# A nanobody against a Microbacterium deaminase

The target was a reactive intermediate/imine deaminase from an unclassified Microbacterium. All structures and binding effects described here, however plausible, were computed rather than measured.

Target sequence: MGDITYLGAREDRNFTPAVIAGGLVHVSGQASVDLETGAIISGTFEEEMRRCVANLETLLVAAGSSLRHVVRIGAFVTAEDQIPEYNRIYRELFAHPRPARTTWVSPLESVKVELDAVAVLARP

Starting nanobody: QVQLQESGGGLVQAGGSLRLSCAASGRTLKNRPVGWFRQAPGKEREFVAAILWSLGIMNYADSVKGRFTISRDNAKNTVYLQMNSLKPEDTAVYYCAAPPQRGTPETSYYWGQGTQVTVSS

Co-folded model of the target and the binder:
């Protein structure tokens, strides 16, 4: 296992925030939360999505990557009528060329949107 | 605007130690990653280490693992790089860097002016 790095792993966490393996960074699903406390910060869809992506970026940069190095996004939104706003904000936050993407409409407990990501390392 | 100031560089013999500091003015770096990078003459700038204090994340380049330790003093808004067992190949200008605003995808890092580390054999 010499080539796998588990960033932020703790025995009391159900998941690792970011895992580096094979030149890729795998980021666990992010939502509109305070990263330090885990507390949900509720808001409009736009506020929650911008915070969600800011949390993704924070983990990516800590892992030696960036939003522009993202190659895949998995996204969950809670309703189909959110898709137009989701796409508008998404196009603003992810510059061309954009990553591969799957978007699901699915229940989320207390948030309006959740994203995970796979990225390449910014440097070899 | 955040301003970053490195200090602690100098000349040291191989096997020696130095501690670099990166002081931030204006804004707290508590919930933002802070990284150290270095650039040797004729080479591209390379990643050395990063800390995201709020999640307890410390990440290191393979070339420095076990020798360098990154840490943070939140009260002083300062990030440190403790460099032990220094080698001539660690000779470089060391920069600290922090991303500026959340949600901005690229090229917006704040960089310090750099501090020279020279390791003589």
């Amino acid at each position: 296992m010499g080539d796998i790095t588990y960033l932020g792993a703790r025995e009391d966490r159900n998941f690792t925030p970011a895992v580096i393996a094979g030149g890729l960074v795998h980021v666990s699903g992010q939502a509109s939360v305070d990263l330090e406390t885990g507390a949900i910060i509720s808001g409009t869809f736009e506020e929650e999505m911008r915070r969600c992506v800011a949390n993704l970026e924070t983990l990516l940069v800590a892992a030696g990557s960036s939003l522009r190095h993202v190659v895949r996004i998995g996204a969950f939104v809670t309703a189909e009528d959110q898709i137009p706003e989701y796409n508008r904000i998404y196009r603003e936050l992810f510059a061309h060329p954009r990553p591969a993407r799957t978007t699901w409409v699915s229940p989320l407990e207390s948030v309006k949107v959740e994203l995970d990501a796979v990225a390449v390392l910014a440097r070899p | 605007q955040v301003q970053l100031q490195e200090s602690g560089g100098g000349l040291v013999q191989a096997g020696g130690s130095l501690r670099l500091s990166c002081a931030a003015s204006g804004r707290t770096l508590k919930n933002r990653p802070v990284g150290w990078f270095r650039q040797a003459p004729g080479k591209e700038r390379e990643f050395v280490a990063a800390i995201l204090w709020s999640l307890g994340i410390m990440n290191y380049a393979d070339s420095v693992k076990g020798r360098f330790t990154i840490s943070r003093d939140n009260a002083k808004n300062t990030v440190y790089l403790q460099m032990n067992s220094l080698k001539p190949e660690d000779t470089a200008v060391y920069y600290c860097a922090a991303p500026p605003q959340r949600g901005t995808p690229e090229t917006s890092y704040y960089w310090g002016q750099g501090t020279q580390v020279t390791v003589s054999s």

Numbering runs sequentially along each chain, without an antibody scheme, and substitutions always refer to the binder.

The starting design sat against a target helix, with binder P33, L52, P99 and Y109 covering target T58, V61 and A62. CDR3 reached along the helix to target A54, N55 and E57. On one flank, binder K30, S54 and L55 met the target loop bearing L35 and E36. On the other, binder I57 and N59 lay against target L7.

## The L35–E36 loop and the neighbouring helix

The first trial changed L to F at position 55 and T to L at 104. Binder L55 had packed against target L35 and L59, while T104 grazed target E57. Against the starting design, the variant was predicted to bind more weakly. It had no dependable pose, leaving the cause unclear.

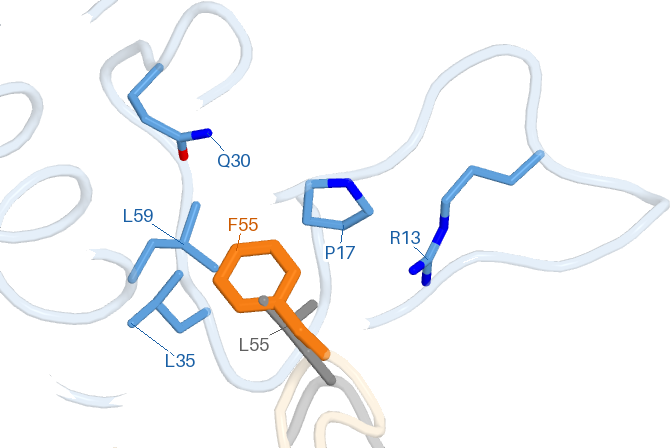
L to F at binder position 55 near target P17, L35 and L59, with the old side chain gray, the new one orange and target residues blue. The close-ups each come from a single predicted structure, whose polar contacts are dashed; the description keeps to bonds found in a majority of the models.

Next came L to P at position 52, S to K at 54 and Q to Y at 101. The old residues had touched target T58 and A62, E36, and (lightly) E57, respectively. Compared with the running best, these substitutions produced far looser predicted binding. No reliable placement emerged. Proline may have distorted CDR2 while removing leucine's cover over the helix.

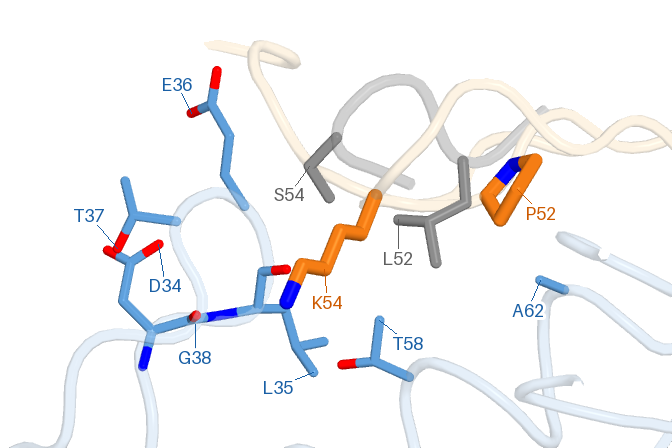
L to P at position 52 and S to K at 54, overlaid on the earlier pose near target E36, T58 and A62.

The third trial changed K to R at position 30, L to I at 55 and M to R at 58. Binder K30 had formed a salt bridge with target E36, L55 lay on target L35 and L59, and M58 brushed target L7. Predicted affinity roughly matched the running best, so the starting design stayed. Arginine kept the bridge, and isoleucine kept the packing while adding target P17 and a backbone hydrogen bond to target R13. Similar chemistry probably explained the similar result.

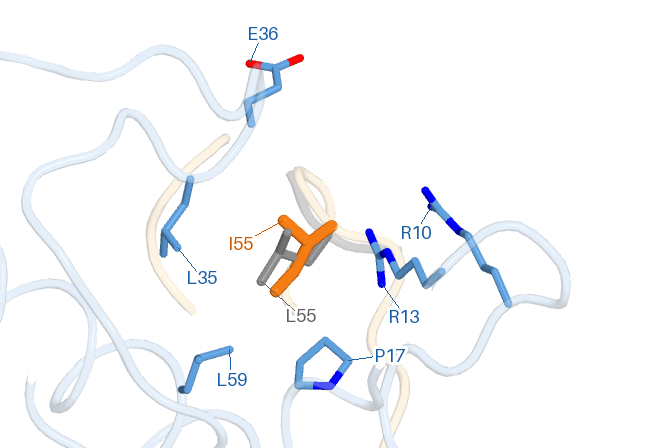
L to I at position 55, near target R13, P17, L35 and L59.

## The helix face from E57 to A62

The fourth trial changed P to I at position 33 and G to R at 103. The proline had rested on target T58, V61 and A62, and the glycine backbone hydrogen-bonded to target E57. Affinity was estimated to be far lower than that of the running best. The complex was poorly defined; either larger side chain may have crowded the helix.

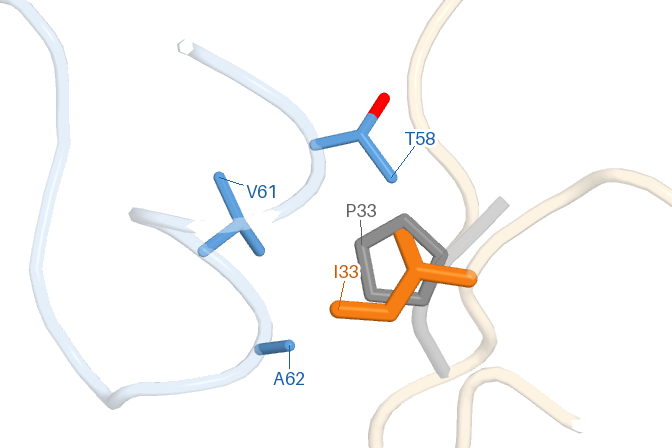
P to I at position 33, beside target T58, V61 and A62.

The fifth trial changed R to H at position 32, A to I at 50 and P to H at 99. Binder R32 had hydrogen-bonded to target T58, A50 skimmed target A62, and P99 rested on target V61. Here predicted binding improved, and all three were carried forward. Binder H32 made no steady contact, but I50 covered target V61 and A62, and H99 covered target E57 and V61. Binder P105 also reached target L93. Broader coverage plausibly helped, though no substitution could be credited alone.

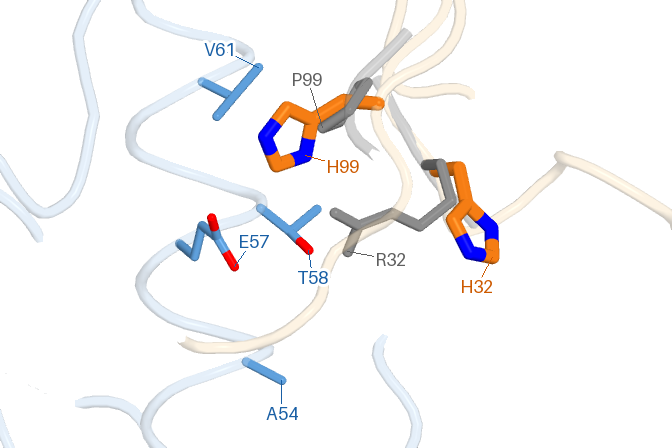
R to H at position 32 and P to H at 99, near target E57, T58 and V61.

The sixth trial changed P to V at position 33, I back to A at 50 and L to Q at 55. These residues had packed on target T58 and V61, V61 and A62, and L35 and L59, respectively. With these introduced, binding was expected to improve, and the variant became the running best. Binder V33 covered target T58, V61 and A62 as position 50 withdrew. Binder Q55 hydrogen-bonded through its backbone to target R13 and also bonded to the backbone of target L35. That edge apparently accommodated a polar side chain.

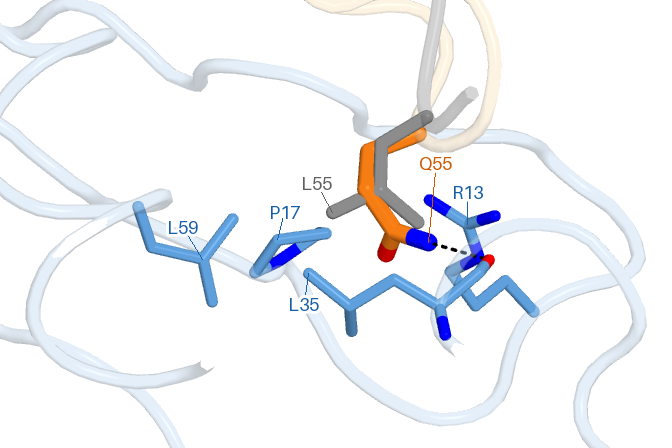
L to Q at position 55, near target R13, P17, L35 and L59.

The seventh trial changed K to D at position 30, V to L at 33 and G to T at 56. Binder K30 had by then been bridging to target D34, V33 sat on the helix, and G56 grazed target G8. Against the running best, the variant was modelled as binding far more weakly. Its position was uncertain, but aspartate could have been repelled by target D34 and E36, and leucine may have been too large.

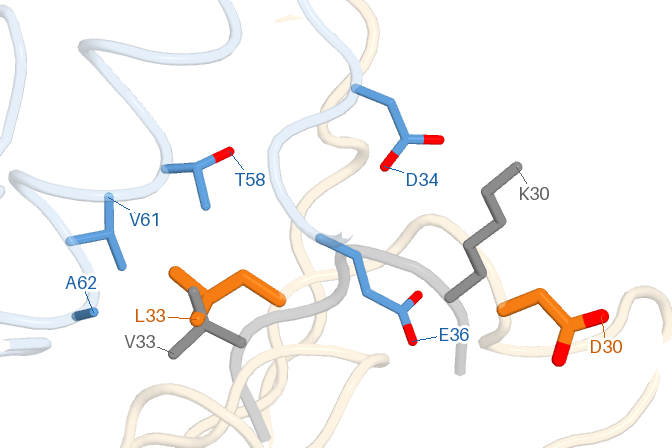
K to D at position 30 and V to L at 33, near target D34, E36, T58, V61 and A62.

## The helix end and its flanks

The eighth trial changed N to D at position 31, N to T at 59 and Y to V at 109. Binder N31 and N59 had hydrogen-bonded to the backbone of target E36 and A62, respectively, while Y109 brushed target V61. The set produced far looser predicted binding than the running best. No convincing complex formed. Aspartate lacks asparagine's side-chain donor, and threonine may have been too short to reach the helix end.

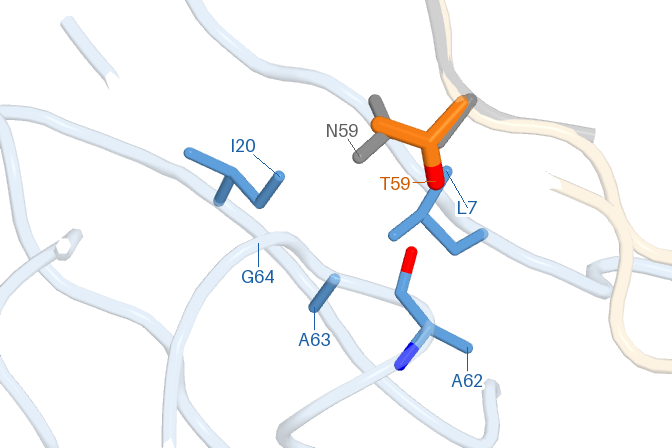
N to T at position 59, overlaid on the earlier pose near target L7, A62 and A63.

The ninth trial changed S to N at position 54, which lay against target E36, and Y to N at 109, which only skimmed target V61. Computed affinity increased over the running best, and both were kept. Binder N54 stayed on target E36, while N109 had no lasting contact. The pose shifted, bringing binder F47 onto target G64 and I57 onto target G8, and breaking the salt bridge from binder K30. The new seating may have mattered more than either side chain's own contacts.

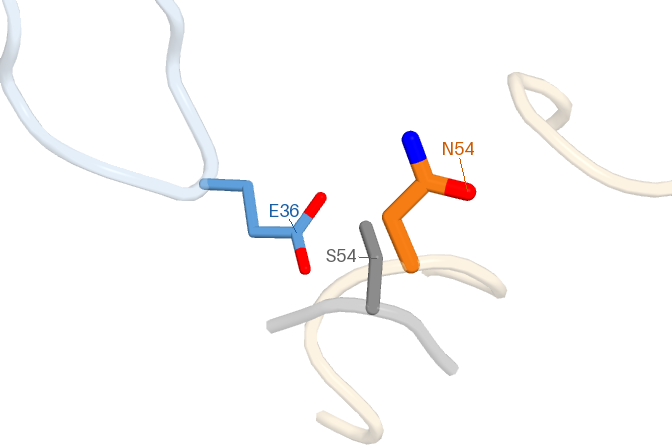
S to N at position 54 beside target E36, with the old binder overlaid on the new pose.

The tenth trial changed A to G at position 50 and T to I at 104, which had packed on target A62 and R50, respectively. Affinity was estimated to be far below that of the running best. The binder could not be placed with confidence. Lost packing or extra bulk beside the target arginine could have been responsible.

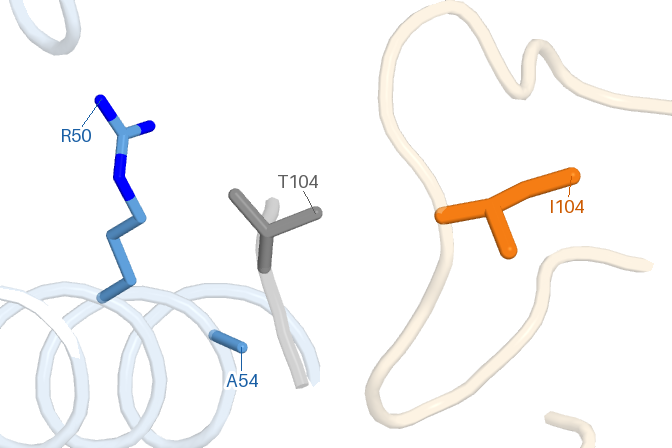
T to I at position 104, overlaid on the earlier pose near target R50 and A54.

The eleventh trial changed L to F at position 52, N to I at 59 and G to N at 103. Binder L52 had covered target T58 and A62, N59 bonded to the backbone of target A62 and A63, and G103 shared a backbone hydrogen bond with target R51. For this combination, predicted binding suffered badly. The pose was unresolved, but isoleucine could not have supplied asparagine's side-chain hydrogen bonds.

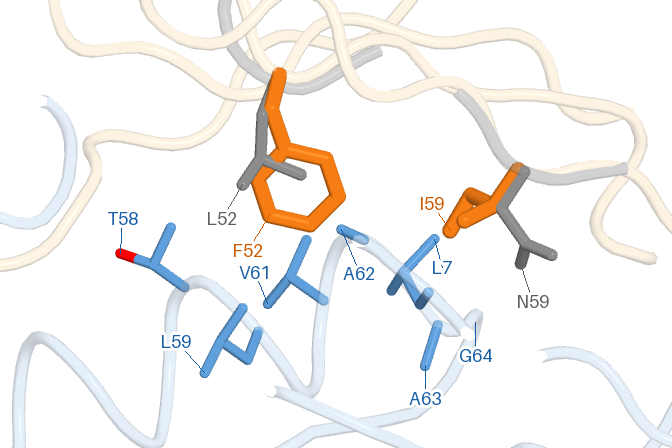
L to F at position 52 and N to I at 59, overlaid on the earlier pose near target L7, T58, A62 and A63.

## CDR3 on the helix and CDR2 at the loop

The twelfth trial changed R to T at position 102, which grazed target A54, and E to A at 106, whose backbone bonded to target E57. With both introduced, binding was expected to improve, and the pair was carried forward. Contacts were unchanged and did not explain the gain. Removing like charges near target R51 and E57 was one possibility.

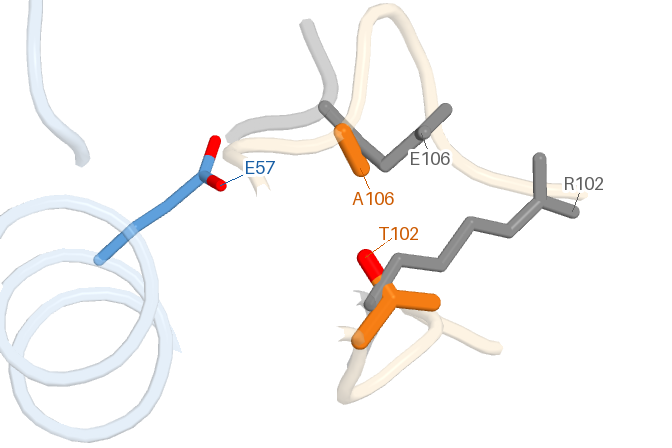
R to T at position 102 and E to A at 106, with target E57.

The thirteenth trial changed Q to F at position 55, which lay on target E36, and N to F at 109, which had no steady partner. Against the running best, the variant was predicted to bind far more weakly. Binder F55 packed on target P17, L35 and L59, and F109 on target V61, but L52 lost target A62. The rings may have disturbed the central fit.

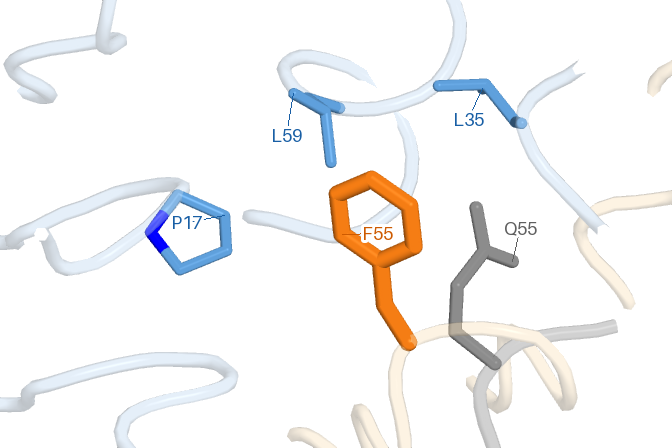
Q to F at position 55 near target P17, L35 and L59, with the old binder overlaid on the new pose.

The fourteenth trial changed Q to F at position 55, H to V at 99 and P to H at 105. Binder Q55 had touched target E36, H99 hydrogen-bonded to target E57, and P105 nestled among target R50, V53, A54, L67 and L93. These substitutions produced far looser computed binding than the running best. No trustworthy pose was found. Valine could not have kept the side-chain hydrogen bond, and histidine may have overfilled the proline's niche.

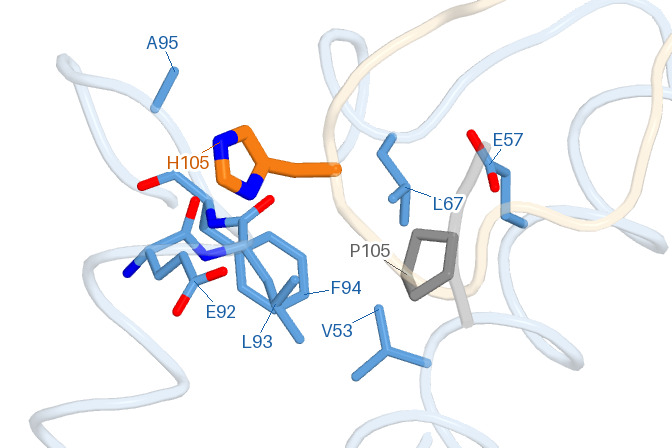
P to H at position 105, overlaid on the earlier pose near target V53, L67 and L93.

The fifteenth trial changed T to N at position 28, N to S at 54 and Q to F at 55. Binder T28 had no regular contact, and the other two lay on target E36. Predicted affinity decreased relative to the running best. Binder N28 stayed free, S54 kept target E36, and F55 again reached target P17, L35 and L59. Filling that patch with a ring seemed to offer no advantage, although phenylalanine was never tested alone.

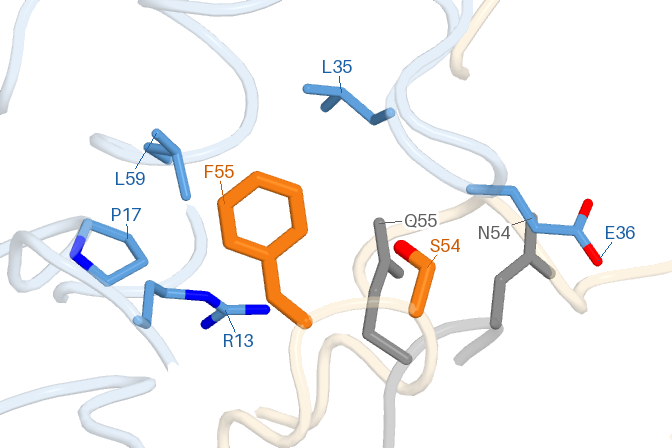
N to S at position 54 and Q to F at 55, near target P17, L35, E36 and L59.

The sixteenth trial changed V to G at position 33, A to V at 50 and T to W at 102. Binder V33 had covered target T58, V61 and A62, while A50 and T102 lightly touched target A62 and A54. Affinity was estimated to be far lower than that of the running best. The placement was unreliable, but glycine probably left the helix face uncovered.

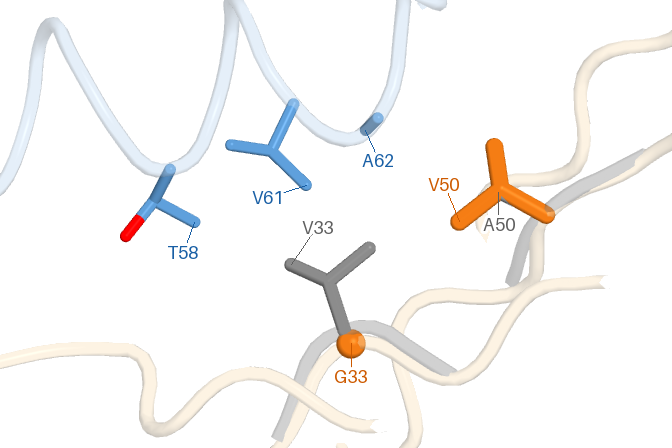
V to G at position 33 and A to V at 50, overlaid on the earlier pose near target T58, V61 and A62.

## What the target favored

The best design came from the twelfth trial, with a confidently modelled interface and far better predicted binding than the start. It carried binder H32, V33, N54, Q55, H99, T102, A106 and N109.

Final sequence: QVQLQESGGGLVQAGGSLRLSCAASGRTLKNHVVGWFRQAPGKEREFVAAILWNQGIMNYADSVKGRFTISRDNAKNTVYLQMNSLKPEDTAVYYCAAHPQTGTPATSNYWGQGTQVTVSS

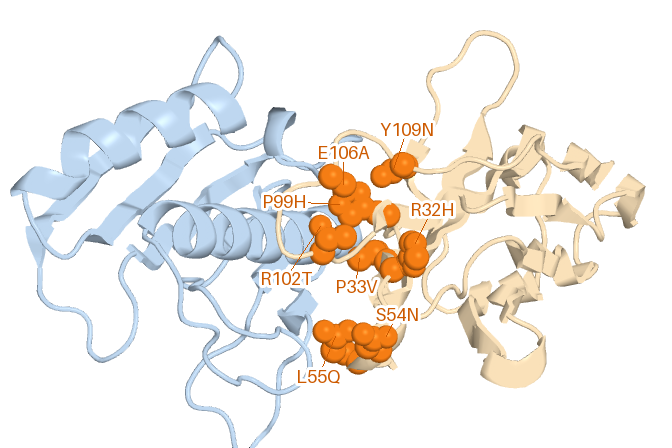
The final complex, with the target pale blue, the binder pale orange and side chains differing from the start as orange spheres.

Because substitutions came in groups, the preferences at individual positions remained inferences. The predictions favored modest hydrophobic side chains over target T58, V61 and A62, supplied by binder V33 and L52. They favored hydrogen-bonding side chains at the margins, with binder N59 on the backbone of target A62 and A63, and H99 on target E57. In CDR3, they favored keeping G103 against the backbone of target R51 and the compact P105 near target V53, L67 and L93, with small, uncharged residues at 102 and 106. Beside target E36, they favored the neutral amides of binder N54 and Q55.

Among binder changes, the predictions disfavored phenylalanine at 55, leucine, isoleucine or glycine at 33, larger hydrophobic residues at 104, and aspartate at 30 or 31 near the acidic target loop. Every variant replacing binder L52, N59 or G103 also had far weaker predicted binding.